A minibinder against a bacterial putative aspartate-semialdehyde dehydrogenase

The surface covered by the binder consisted of an exposed beta strand, the loop leading into it and the helices on either side. It belonged to a bacterial putative aspartate-semialdehyde dehydrogenase, possibly only one domain of the protein, and offered backbone for strand pairing alongside hydrophobic and charged side chains.

Target sequence: MKQVGIVGWRGMVGSVLLQRMIEENDFDDITAHFFSTSSAGAPGPVINGRSDRLKDANSLSALAEMDIIITCQGGDYTKAIYPALINHGWQGYWIDAGFGAADG

Starting binder, 94 residues: DRKSGPSLKVNVFYPAKTDDGKIKDASARVFNKNKKEWKEVPKPKDLSVNKDGNSISVDYTVKDPDDTIYRLVIVIKLGSGKEDTISLPVLLSN

Here is the predicted structure of the unmutated complex.
């Protein structure tokens, strides 16, 4: 089962994305992990009746456990973290999703 | 909550260490949800694989009539011949 890390899910874009993934049962085929730059350790979203604590989006070892990372955090986070994660030896898909003209 | 001309920009990175792990080709399809039914919309006009085979850039301008959720499906072909598929809902924030 694929391990999928989601960074920046709490923003306007990420929260609606999460709701739609729940509605479309997108979590049935993956194990989702939610990451935060500011709120690590806080309760994460409730998925299929379960909630885990948010992982630290600055932890390379935690990120390196993922097969796929989806970030809505923006380009500065990607520029800071992705090169370091690759140097850590990570082999996976990093998806940087920018949406619309409005930053949020 | 409605905006004219929002855009969707997605970059997919994959650290290719050998030619077998490089991205050789990619294609994308975009769907939106209308009345509980996914319908395919015109595919992105700008999709590119970089020359090093370690990233894909997709740029798609979306006309947002009201509330929209989109699904982006990217099929990736690696130098080994392996195909990976990435499917995710994407959402425009106002």

All structures and effects on binding were computational predictions, and none was measured.

Initially, the binder's first strand paired with the target's exposed strand between Trp94 and Gly100. Each variant carried one mutation and was compared with the working design, the best binder up to that point.

Mutating tyrosine 14 to aspartate, in the loop after the first strand, was predicted to weaken binding. The tyrosine had hydrogen-bonded to target Gln91 and rested against Gly92 and Tyr93. Aspartate kept only the Tyr93 contact, and binder Pro15 lost its backbone hydrogen bond to Gln91. A short, charged side chain probably could not cover the surface as the ring had.

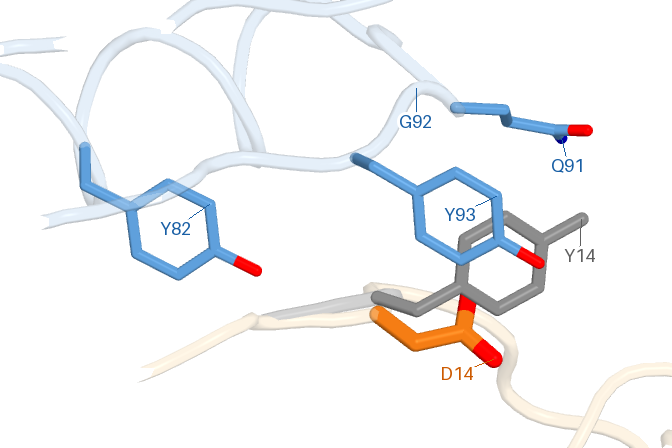
Tyrosine 14 (gray) to aspartate (orange), with target Tyr82, Gln91, Gly92 and Tyr93 in blue. Here and below, any dashes link polar atoms that lie close in one sampled model; the text follows the consensus of the predictions, so the two can differ.

Changing leucine 91 to tyrosine, near the binder's C terminus, left predicted binding about the same. Both side chains lay against target Val16, and the larger ring found no further partner. Leucine stayed.

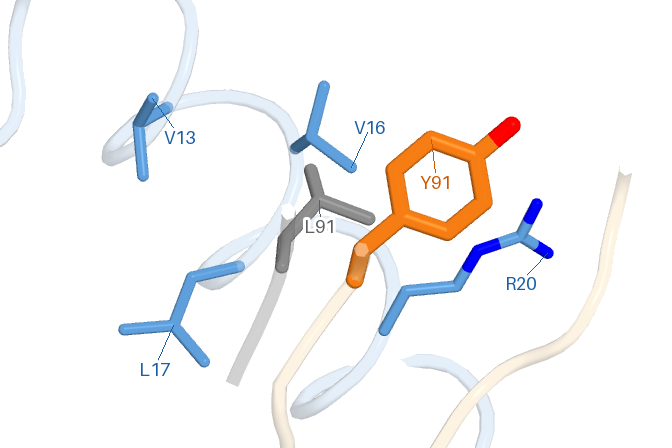
Leucine 91 to tyrosine, with target Val13, Val16, Leu17 and Arg20.

The loop mutation of proline 15 to methionine brought neither a predicted gain nor a loss, and was not kept. Methionine still touched target Ile86, but the hydrogen bonds from binder positions 14 and 15 to target Gln91 disappeared. Binder Lys17 took up contact with Gln91, perhaps compensating.

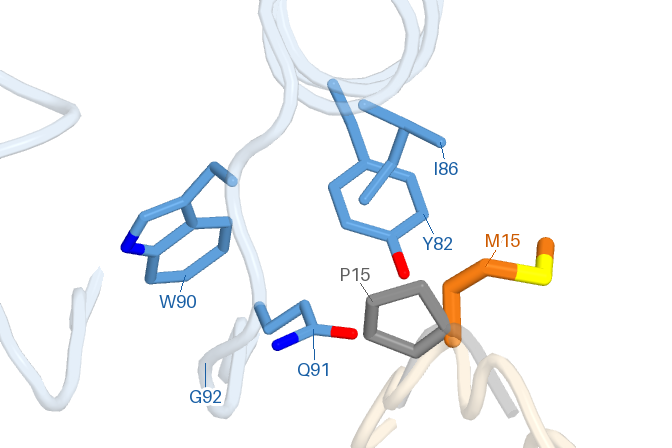
Proline 15 to methionine, beside target Tyr82, Ile86 and Gln91.

In the sixth strand, isoleucine 69 to valine gave a comparable predicted binder. Either residue reached target Arg20, so the extra methyl group seemed dispensable. The working design was unchanged.

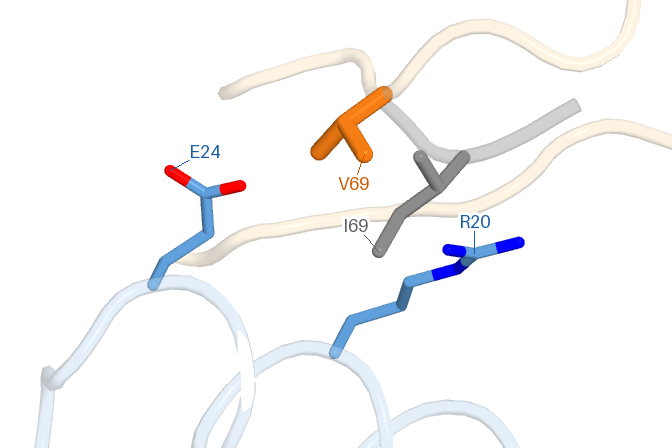
Isoleucine 69 to valine, with target Arg20 and Glu24.

Mutating glycine 5 to phenylalanine, in the N-terminal loop, produced a large predicted gain. Glycine had made no lasting contact, whereas phenylalanine formed a backbone hydrogen bond with target Ala102 and leaned on Gly104. A less flexible, hydrophobic residue may have helped extend the strand pairing. Elsewhere, binder Val10 met target Ala97 and binder Tyr70 engaged target Arg20, while some contacts lapsed, including the salt bridge from binder Lys33 to target Glu24. This variant became the working design.

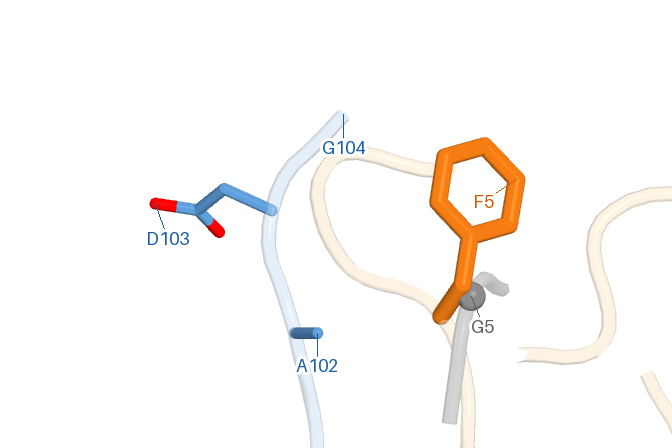
Glycine 5 to phenylalanine, with target Ala102, Asp103 and Gly104.

Changing tyrosine 14 to lysine made a far poorer predicted binder. Lysine hydrogen-bonded to the backbone of target Gln91 and still touched Tyr93 but, like aspartate, gave up Gly92. Binder Ser7 also lost its backbone pairing with target Gly100. Since both charges fared worse, the flat aromatic ring was probably what suited this site.

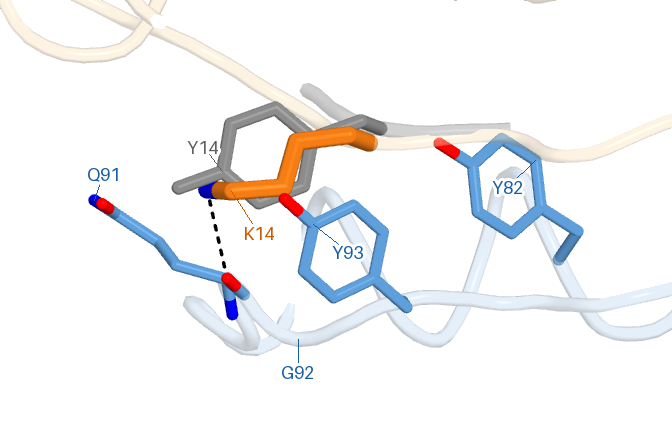
Tyrosine 14 to lysine, beside target Gln91, Gly92 and Tyr93.

Predicted binding held steady on mutating leucine 91 to serine. In the working design the leucine now lay against target Arg20, and serine did likewise. Having accepted both a large ring and a small polar group, the position appeared undemanding, and leucine was retained.

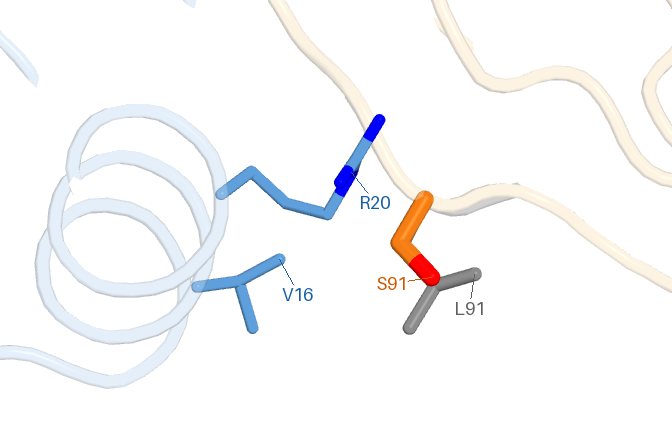
Leucine 91 to serine, with target Val16 and Arg20.

The mutation of phenylalanine 5 to arginine was predicted to weaken binding greatly. The backbone bond to target Ala102 and the contact with Gly104 vanished, and arginine only grazed Gly100 and Ala101. Size alone apparently could not substitute for a hydrophobic ring.

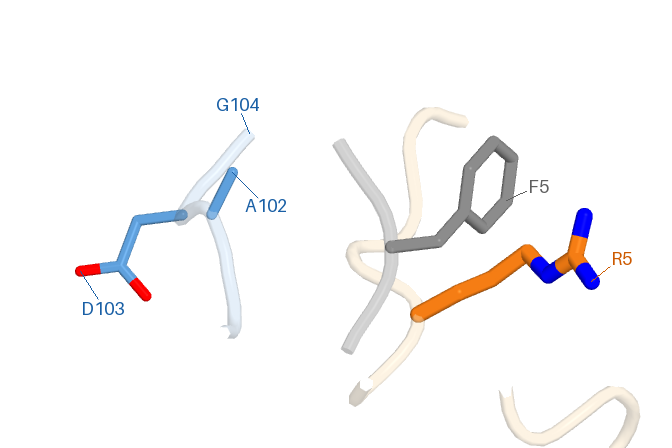
Phenylalanine 5 to arginine, with target Ala102, Asp103 and Gly104.

At the start of the first strand, proline 6 to asparagine was predicted to strengthen binding, and it joined Phe5 in the working design. Proline had scarcely reached target Gly100, whereas asparagine paired with its backbone and rested on Ala102. Binder Phe5 also settled against target Met12, Val16 and Phe99. Proline lacks an amide hydrogen and restricts the backbone, so its removal may have mattered more than the asparagine side chain.

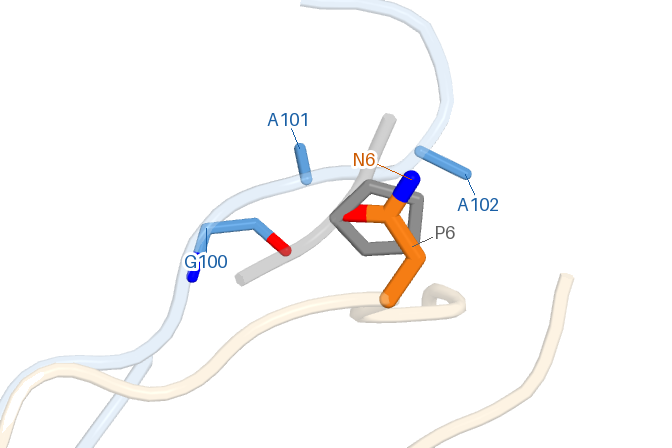
Proline 6 to asparagine, alongside target Gly100, Ala101 and Ala102.

Changing lysine 17 to tyrosine, in the loop following the first strand, gave a predicted loss. Lysine had only brushed target Ile86, Gly89 and Gln91. Tyrosine packed against these and Trp90, and hydrogen-bonded to the backbones of Ile86 and Trp90. These richer contacts did not explain the result, and lysine stayed.

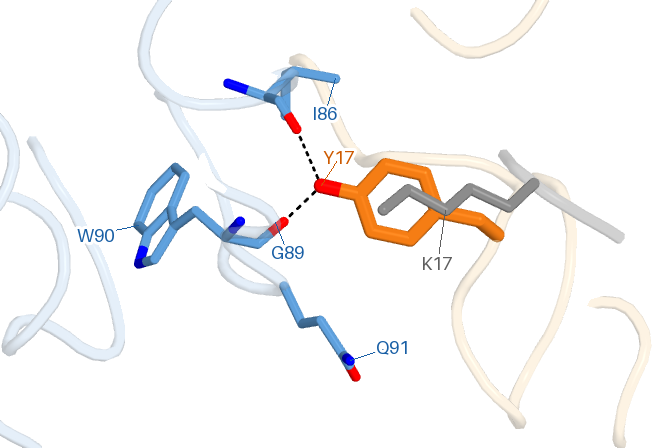
Lysine 17 to tyrosine, with target Ile86, Gly89, Trp90 and Gln91.

Returning phenylalanine 5 to glycine, with Asn6 in place, caused a large predicted loss. The ring had covered target Met12, Val16, Phe99, Gly100 and Ala101, while glycine merely skimmed Ala102. Binder Asn6 lost its backbone bond to target Gly100 too, suggesting that the ring anchored this end of the strand.

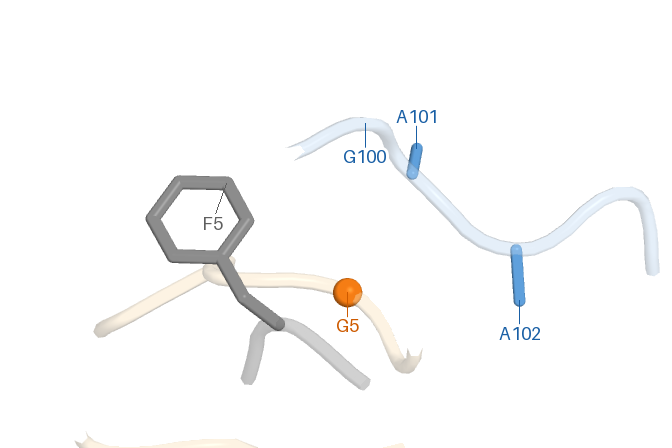
Phenylalanine 5 to glycine, with the old binder laid onto the new pose beside target Gly100, Ala101 and Ala102.

Near the N terminus, arginine 2 to histidine made no appreciable difference to predicted binding. Neither residue held a stable contact with the target, and the mutation was set aside.

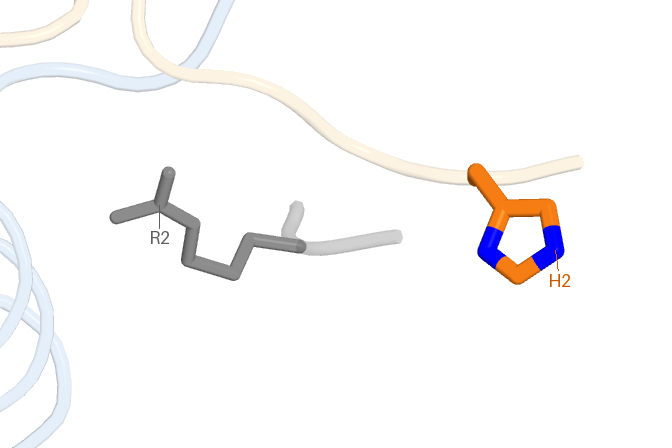
Arginine 2 to histidine, with the old binder laid onto the new pose and no target residue near enough to draw.

Mutating phenylalanine 13 to isoleucine, at the end of the first strand, yielded a poorer predicted binder. Both residues packed against target Tyr82 and Trp94 and paired with the Trp94 backbone, so the contacts offered no clear cause. A ring may simply have fitted those aromatic neighbours better than a branched chain.

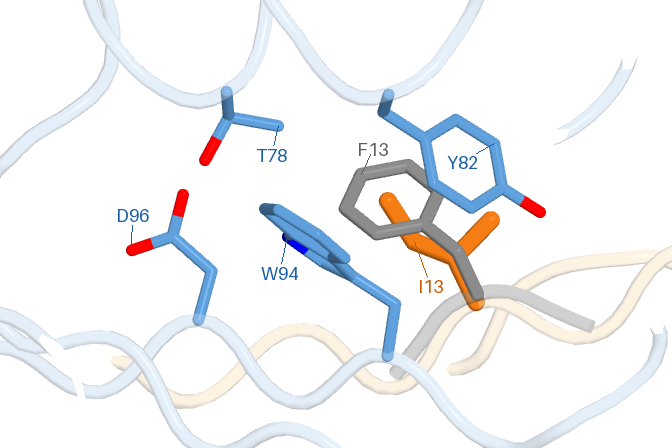
Phenylalanine 13 to isoleucine, among target Thr78, Tyr82, Trp94 and Asp96.

With arginine 71 to isoleucine, in the sixth strand, predicted binding fell sharply. Arginine had formed salt bridges with target Glu24 and Asp26, whereas the shorter, uncharged isoleucine found no steady partner. Losing this charge pairing was the likely cause, although binder Phe5 and Asn6 also shed contacts.

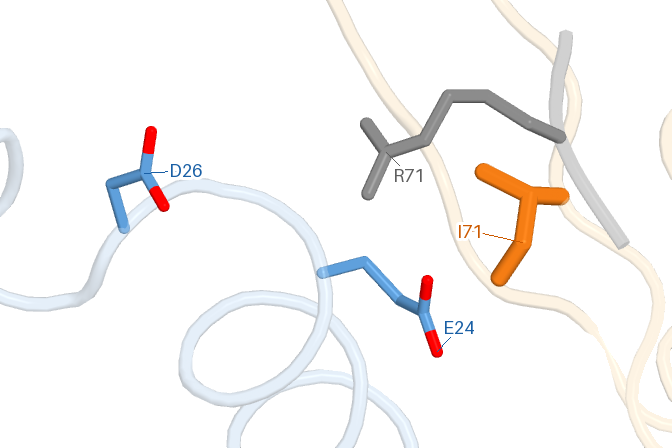
Arginine 71 to isoleucine, with target Glu24 and Asp26.

Changing serine 7 to proline, within the first strand, was predicted to weaken binding. Backbone pairing with target Gly100 survived, but the hydrogen bond from the serine side chain to that residue did not, and binder Asn6 left target Ala102. Both the missing hydroxyl and proline's rigidity could have contributed.

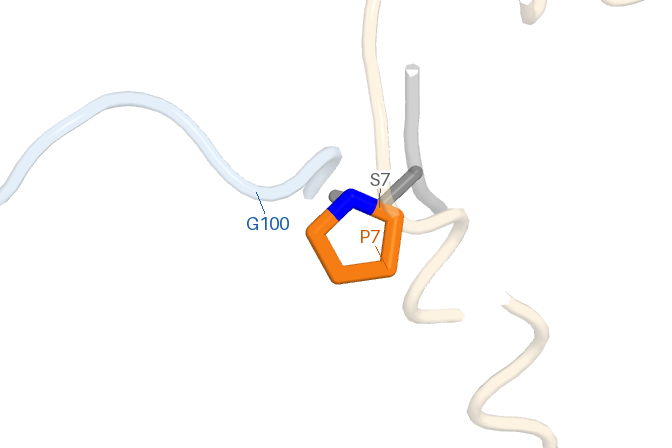
Serine 7 to proline, beside target Gly100.

In the same strand, leucine 8 to alanine made a much poorer predicted binder. Alanine still touched target Phe99, but a methyl group presumably covered far less of the ring. Binder Phe5 also parted from target Met12, and binder Val10 from target Ala97, as though leucine had supported a wider hydrophobic cluster.

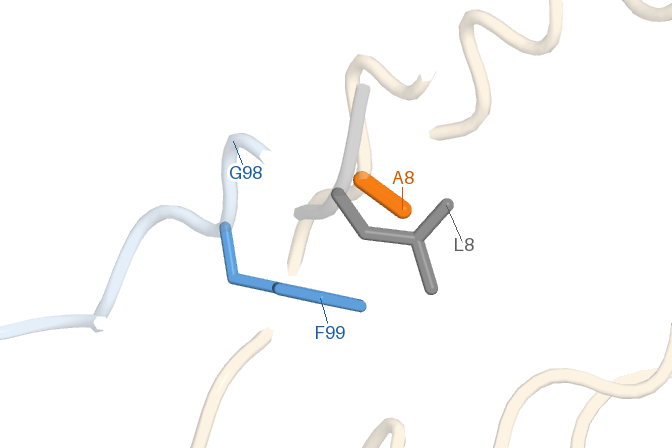
Leucine 8 to alanine, with target Gly98 and Phe99.

Further along that strand, valine 10 to methionine left predicted binding essentially unchanged. Methionine kept the contact with target Ala97 and reached Ile95 as well, without evident benefit, so valine remained.

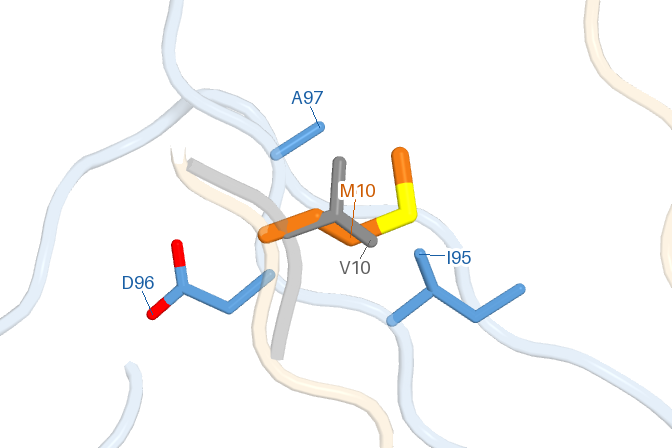
Valine 10 to methionine, with target Ile95, Asp96 and Ala97.

Mutating tyrosine 70 to aspartate, in the sixth strand, was predicted to be neutral and was not adopted. The backbone hydrogen bond to target Arg20 persisted, and a salt bridge replaced the packing against it. However, the new negative charge sat near target Glu24, and binder Leu91 lost touch with Arg20, which may have cancelled any benefit.

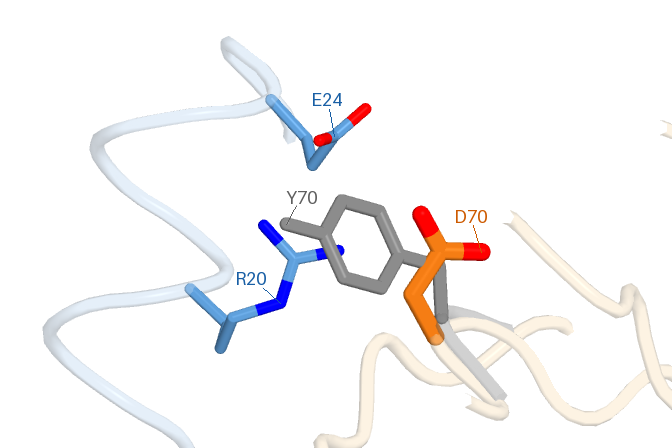
Tyrosine 70 to aspartate, with target Arg20 and Glu24.

The best design overall combined glycine 5 to phenylalanine with proline 6 to asparagine. It was a far better predicted binder than the starting design, and its interface was modelled with confidence.

Final binder: DRKSFNSLKVNVFYPAKTDDGKIKDASARVFNKNKKEWKEVPKPKDLSVNKDGNSISVDYTVKDPDDTIYRLVIVIKLGSGKEDTISLPVLLSN

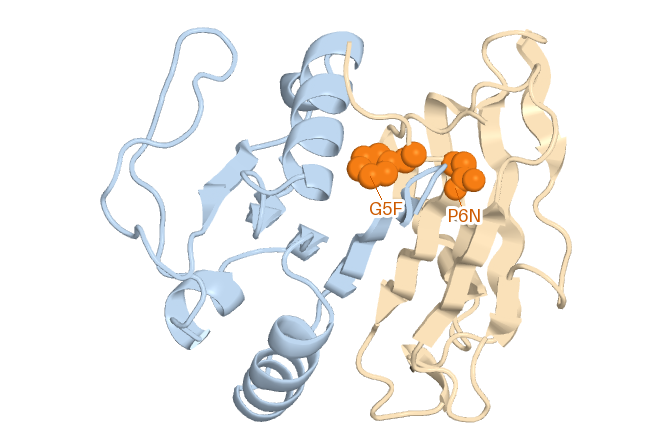
The final complex, with the target in pale blue, the binder in pale orange and the mutated side chains, Phe5 and Asn6, as orange spheres.

Against this target, the predictions favored a long binder strand whose backbone paired with the target from Trp94 to Ala102, supported by hydrophobic side chains. They preferred an aromatic ring at binder position 5 against target Met12, Val16 and Phe99, and the bulk of leucine at position 8 against Phe99. At the other end, they preferred rings at position 13, beside target Tyr82 and Trp94, and at position 14, over target Gly92 and Tyr93. Away from the strand, they favored a positively charged arginine at position 71 facing target Glu24 and Asp26.

The substitutions tried at binder positions 2, 10, 15, 69, 70 and 91 made little predicted difference. The predictions argued against proline at 6 or 7, glycine or arginine at 5, alanine at 8, isoleucine at 13 or 71, either charge at 14, and tyrosine at 17 despite its added contacts.